Student: The target is a MarR family DNA-binding transcriptional regulator from Propionibacteriales.

Target sequence: MRGGDLKRLDVALLALRRFADAPASSGGSTLVHGSERVEVSTVLVVDAVARRGAGEECSISTVAEELRVAHSTASRLIDRAVRVGMVRRTRSSTDPRRTVLTLSTAGWQLQRDAIAFRTGRLQELLTDWTADEVTTFTQLLERFARSARPVNEKTS

Starting minibinder: MSEKFKALSEYYKTYKPYYSKMDENFNEKAFDEVYEEGKKAYENGTFDEKVMNKLFSKMYKLLQ

Tutor: All structures and binding effects here are model predictions, so experiments might show something different.

Student: What's the likely effect of editing binder Glu10 to Asp?

Tutor: Likely no real change. The starting design has no reliable placement on the target. Asp10, in helix 1, keeps the negative charge on a shorter side chain and only grazes target Arg112. The start remains the working design.

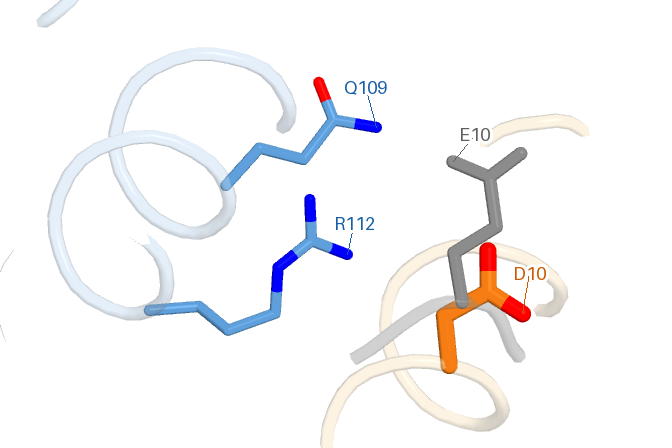
Glu10 to Asp near target Gln109 and Arg112, with the old side chain gray, the new one orange and target residues blue. Dashes in these pictures mark polar contacts in a single prediction; the description keeps to bonds found in a majority of the models.

Student: Tighter or looser after Tyr19 to Trp in helix 1, with Met52 to Gln, Asn53 to Tyr and Ser57 to Met in helix 3?

Tutor: Looser, by prediction, so all are dropped. Neither version docks convincingly, and no single edit can be blamed.

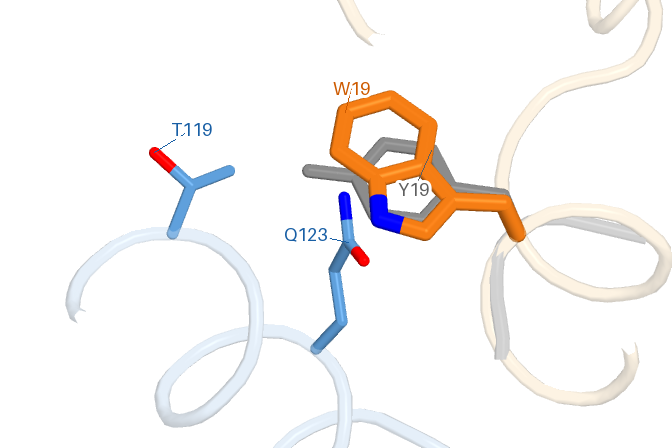
Tyr19 to Trp near target Thr119 and Gln123, with the old binder laid onto the new pose.

Student: Is Glu3 to Gln with Tyr18 to Phe likely to hurt?

Tutor: No, binding probably stays the same. Helix 1 loses a charge and a hydroxyl, but the placement is still uncertain and neither edit is kept.

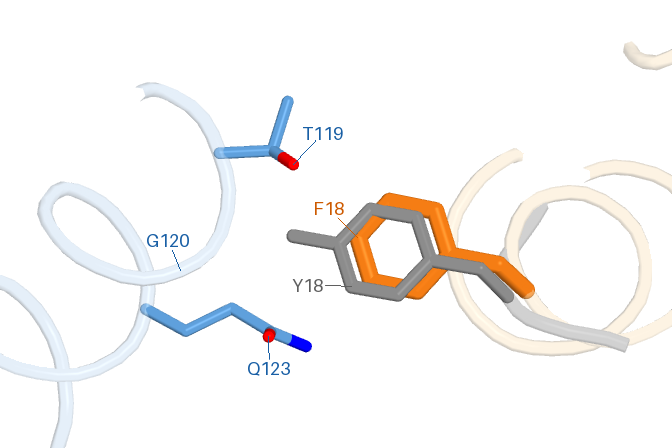
Tyr18 to Phe near target Thr119, Gly120 and Gln123.

Student: Suppose I introduce Phe56 to Tyr. What happens to binding?

Tutor: It is predicted to decrease, so Phe stays. The edit adds a hydroxyl to a ring on helix 3, but there are no dependable contacts to explain the loss.

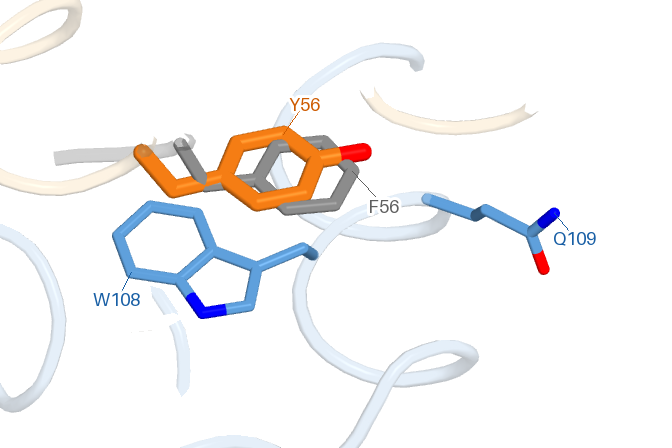
Phe56 to Tyr near target Trp108 and Gln109.

Student: Would Ala7 to Leu with Phe56 to Ile be a step backward?

Tutor: Yes, modelled binding worsens, and both are discarded. Helix 1 gains bulk and helix 3 trades a ring for a branched chain. With the docking unresolved, either could be responsible.

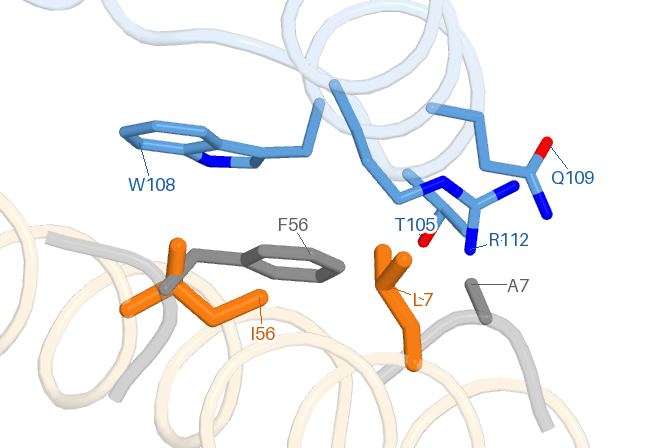
Ala7 to Leu and Phe56 to Ile near target Thr105, Trp108, Gln109 and Arg112.

Student: Is my colleague right that Glu3 to Trp binds more poorly than the working design?

Tutor: The prediction agrees, so Glu stays. A large ring replaces an acid early in helix 1, but no trustworthy pose shows why that hurts.

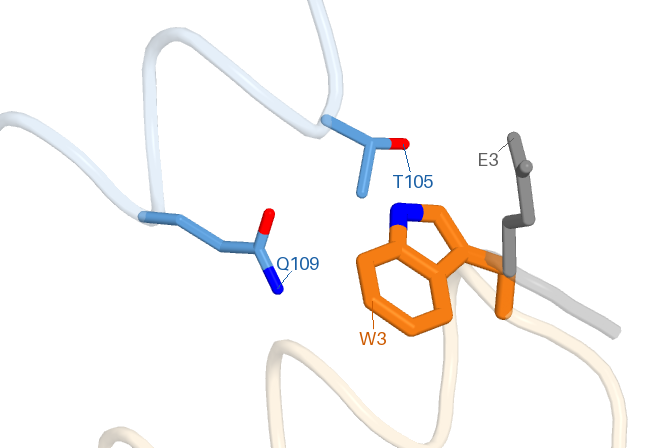
Glu3 to Trp near target Thr105 and Gln109.

Student: What's the likely effect of Tyr15 to His?

Tutor: Likely little difference. The smaller, more polar ring on helix 1 leaves the binder's position unsettled, and we keep the starting design.

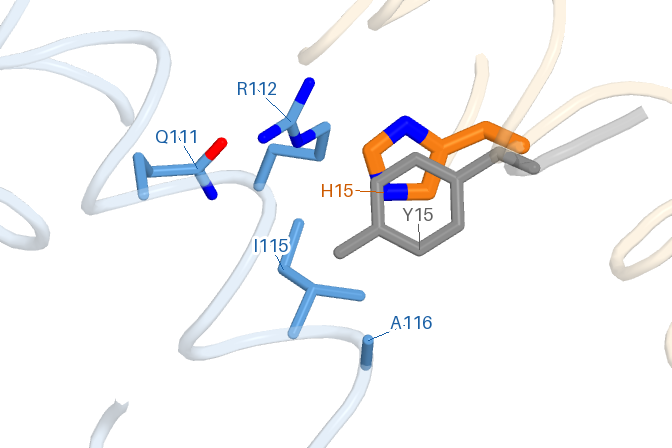
Tyr15 to His near target Gln111, Arg112, Ile115 and Ala116.

Student: Tighter or looser after Phe56 to Leu?

Tutor: Tighter, in the model. The binder now has a credible pose, with Leu56 resting against target Trp108. Leucine may fit that ring's hydrophobic surface better than the larger Phe or Tyr. Shape could matter too, since Ile branches nearer the backbone, though it was not tried alone. This becomes the working design.

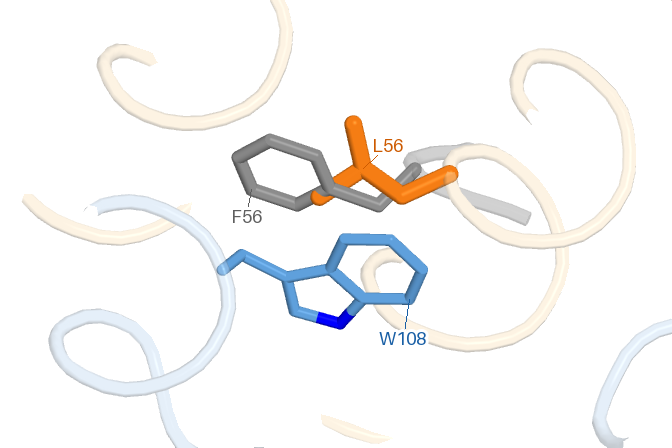
Phe56 to Leu beside target Trp108.

Student: Is Asn27 to Asp with Ser57 to His likely to hurt?

Tutor: No, binding is expected to be much the same. Loop residue 27 has no lasting target contact either way. His57 keeps serine's packing against target Gly53, Ala54 and Trp108, and also reaches Ala50 and hydrogen-bonds to its backbone. Binder Asn53 loses contact with target Thr102, perhaps offsetting that. Neither edit is adopted.

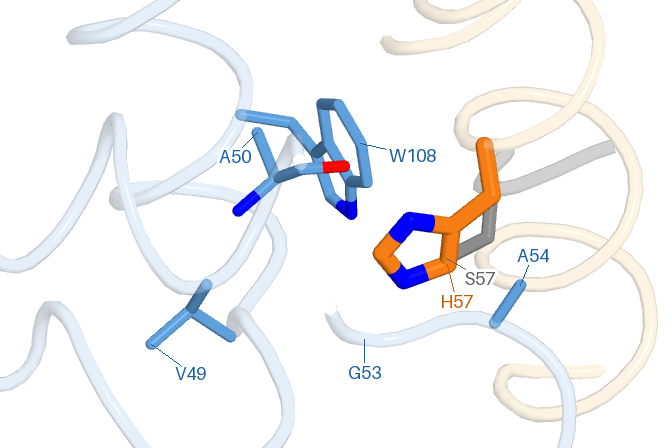
Ser57 to His near target Val49, Ala50, Gly53, Ala54 and Trp108.

Student: Say I introduce Tyr60 to Asp. What happens?

Tutor: Predicted binding falls sharply. Tyr60, on helix 3, hydrogen-bonds to target Asp47 and lies against Ala50, Arg51 and Gln111. With Asp, the pose becomes unreliable. The short acid probably cannot cover that surface and may be repelled by Asp47. Tyr stays.

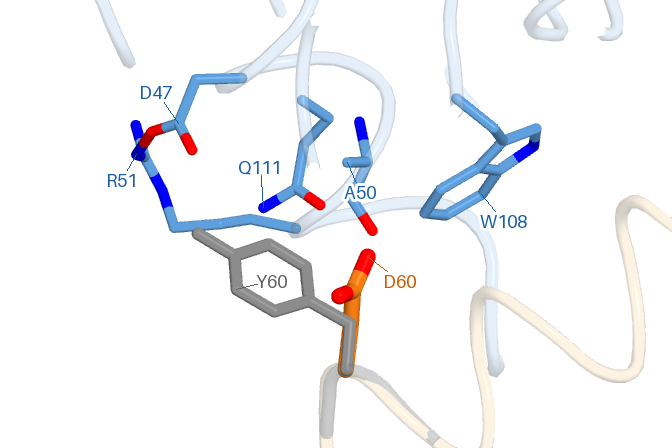
Tyr60 to Asp near target Asp47, Ala50, Arg51, Trp108 and Gln111, with the variant laid onto the earlier design's pose.

Student: Would Lys4 to Glu, Tyr15 to Leu, Lys40 to Glu and Ser57 to His together be a step backward?

Tutor: No, a large predicted step forward, and all four enter the working design. Tyr15 lay against target Arg112 and hydrogen-bonded to its backbone. Leu15 gives up that bond but packs against Arg112, Ile115 and Ala116, a good match for a nonpolar side chain. Binder Tyr11, Tyr18 and Tyr19 gain contacts with target Gln111, Ala116 and Ile115 respectively, suggesting that helix 1 sits more snugly.

His57 makes the same gains as before, and binder Asn53 again leaves target Thr102. Position 4 only brushes target Thr105 either way, and position 40, in helix 2, has no stable contact. No edit is isolated, so the credit belongs to the set.

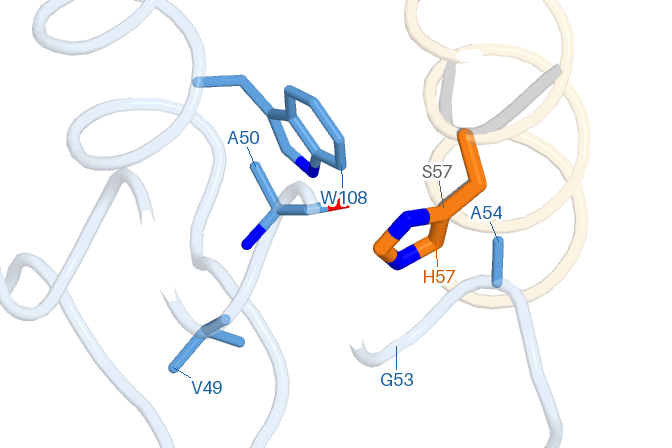
Ser57 to His near target Val49, Ala50, Gly53, Ala54 and Trp108, with the old binder laid onto the new pose.

Student: My colleague thinks Glu49 to Ala weakens binding. Is that true?

Tutor: No, computed binding is comparable. Glu49, on helix 3, packs against target Arg88 and forms a salt bridge with it, and Ala loses both. The bridge may be worth little, as is common when water competes for the charges. The working design keeps Glu.

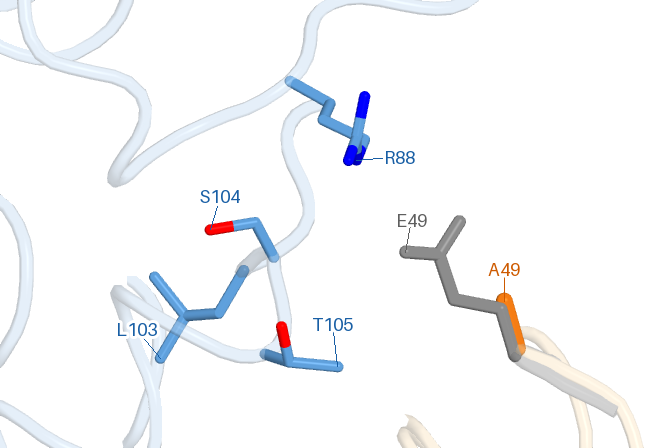
Glu49 to Ala near target Arg88, Leu103, Ser104 and Thr105.

Student: What's the likely effect of Lys6 to Gln with Tyr18 to Ile?

Tutor: Likely a gain in binding, and both are carried forward. Position 6 has no persistent target contact before or after. Ile18 keeps tyrosine's contacts with target Ala116 and Thr119 but not Gln123. Binder Leu15 loses target Ala116, while binder Glu3 now packs against and hydrogen-bonds to target Thr105. A compact side chain at 18 may let helix 1 settle better, though the two edits cannot be separated.

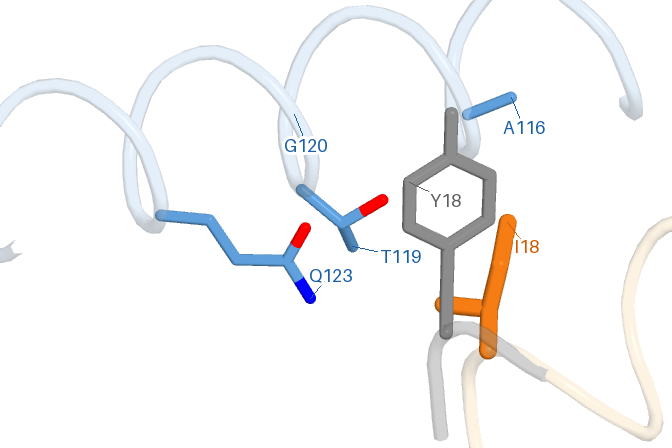
Tyr18 to Ile near target Ala116, Thr119, Gly120 and Gln123.

Student: Tighter or looser after Glu3 to Lys with Leu15 to Val?

Tutor: Neither, really, by prediction. Lys3 loses the hold on target Thr105 and puts positive charge near target Arg88. The shorter Val15 only skims target Arg112 and Ile115. Binder Tyr11 loses target Gln111, and binder Tyr19 and Tyr60 lose Ile115. New contacts may compensate: binder Glu4 meets target Thr105, and Tyr60 meets Trp108 and Gln111. Neither edit is kept.

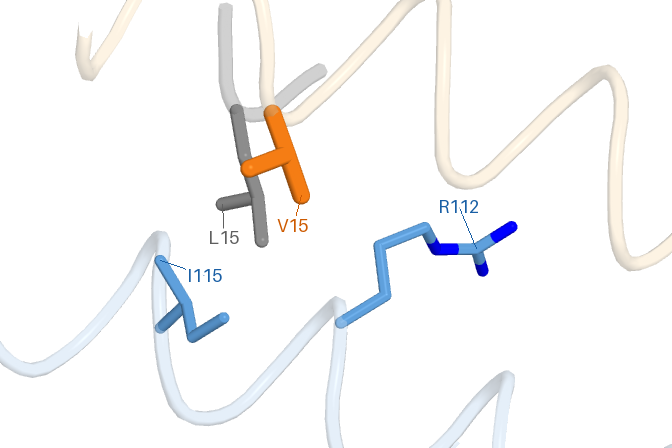
Leu15 to Val beside target Arg112 and Ile115.

Student: Is Glu10 to Val with Tyr19 to Arg likely to hurt?

Tutor: Yes, it likely does, so both are dropped. Val10 touches target Arg112 but cannot form Glu10's salt bridge with it. Arg19 hardly reaches target Ile115, which Tyr19 covered, and binder Tyr60 shifts from Ile115 to Gln111. The lost charge pair or the lost hydrophobic cover could each explain it.

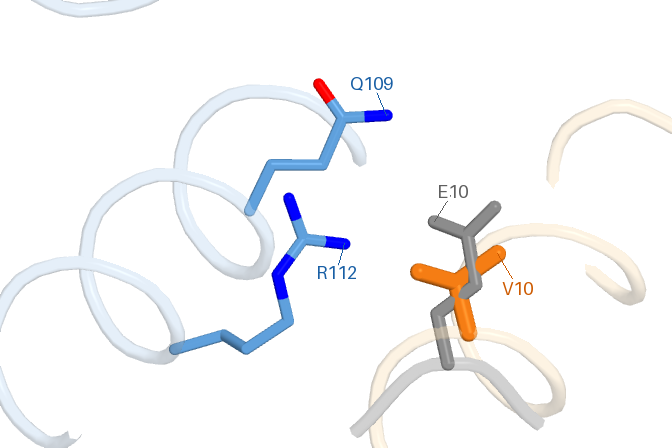
Glu10 to Val near target Gln109 and Arg112.

Student: If I introduce Leu56 to Trp, what happens to binding?

Tutor: It decreases greatly in the model, so Leu stays. Trp56 still meets target Trp108, and binder Tyr60 gains Trp108 and Gln111, but binder Glu3 and Ala7 both lose target Thr105. The bulky ring may push the start of helix 1 away. That fits Leu also doing better than Phe and Tyr here.

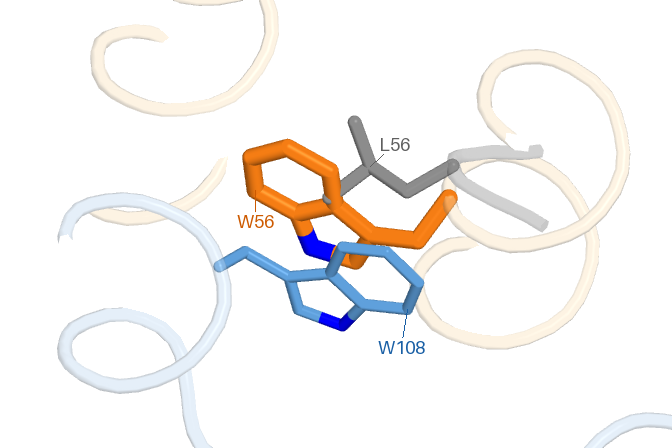
Leu56 to Trp beside target Trp108.

Student: Would Glu49 to Phe with Tyr60 to Gln be a step backward?

Tutor: No, the prediction is more like standing still. Phe49 trades the salt bridge for packing against target Arg88 and Ser104. Gln60 keeps target Ala50 and Arg51, loses Ile115, and hydrogen-bonds to Gln111 instead of Asp47. Binder Asn53 loses its bond to the backbone of target Leu103. Being longer than Asp and uncharged may make Gln tolerable, though Phe49 could mask a cost. Neither is adopted.

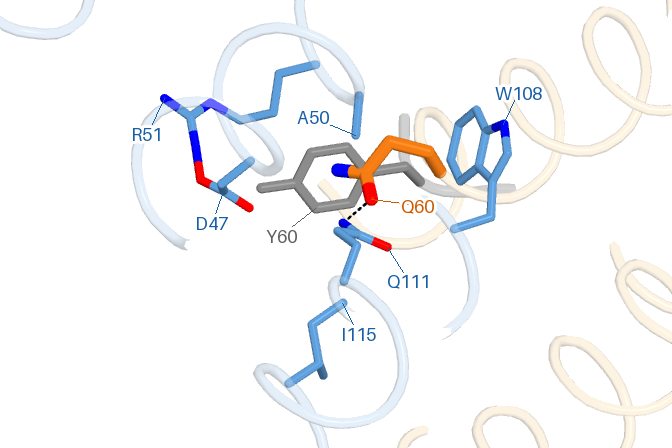
Tyr60 to Gln near target Asp47, Ala50, Arg51, Trp108, Gln111 and Ile115.

Student: Which design is best overall?

Tutor: The working design, carrying Lys4 to Glu, Lys6 to Gln, Tyr15 to Leu, Tyr18 to Ile, Lys40 to Glu, Phe56 to Leu and Ser57 to His. It has a confident modelled interface and is predicted to bind far better than the start.

Final sequence: MSEEFQALSEYYKTLKPIYSKMDENFNEKAFDEVYEEGKEAYENGTFDEKVMNKLLHKMYKLLQ

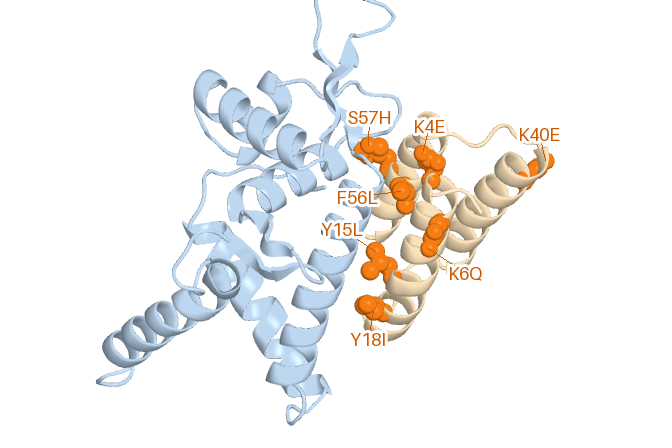
The whole final complex, with the target pale blue, the binder pale orange and side chains that differ from the start as orange spheres.

Student: What does this target want from a binder?

Tutor: The predictions favor binder helices 1 and 3 covering the target helix from Thr105 to Thr119. The clearest preference is Leu56 against target Trp108. On helix 1, the best design puts nonpolar Leu15 and Ile18, along with Tyr19, over target Ile115, Ala116 and Thr119, though support for these comes from combined edits. Binder Glu10 pairs with target Arg112, Tyr11 hydrogen-bonds to Gln111, and Glu3 and Ala7 meet Thr105.

On helix 3, binder Asn53 hydrogen-bonds to target Leu103 and Trp108, and His57 to the backbone of Ala50. Position 60 seems to need a long, uncharged side chain, such as Tyr or perhaps Gln, across target Ala50 and Arg51. Position 49 is tolerant. The predictions argue against aromatic rings at 56, Asp at 60, and giving up Glu10 and Tyr19 together.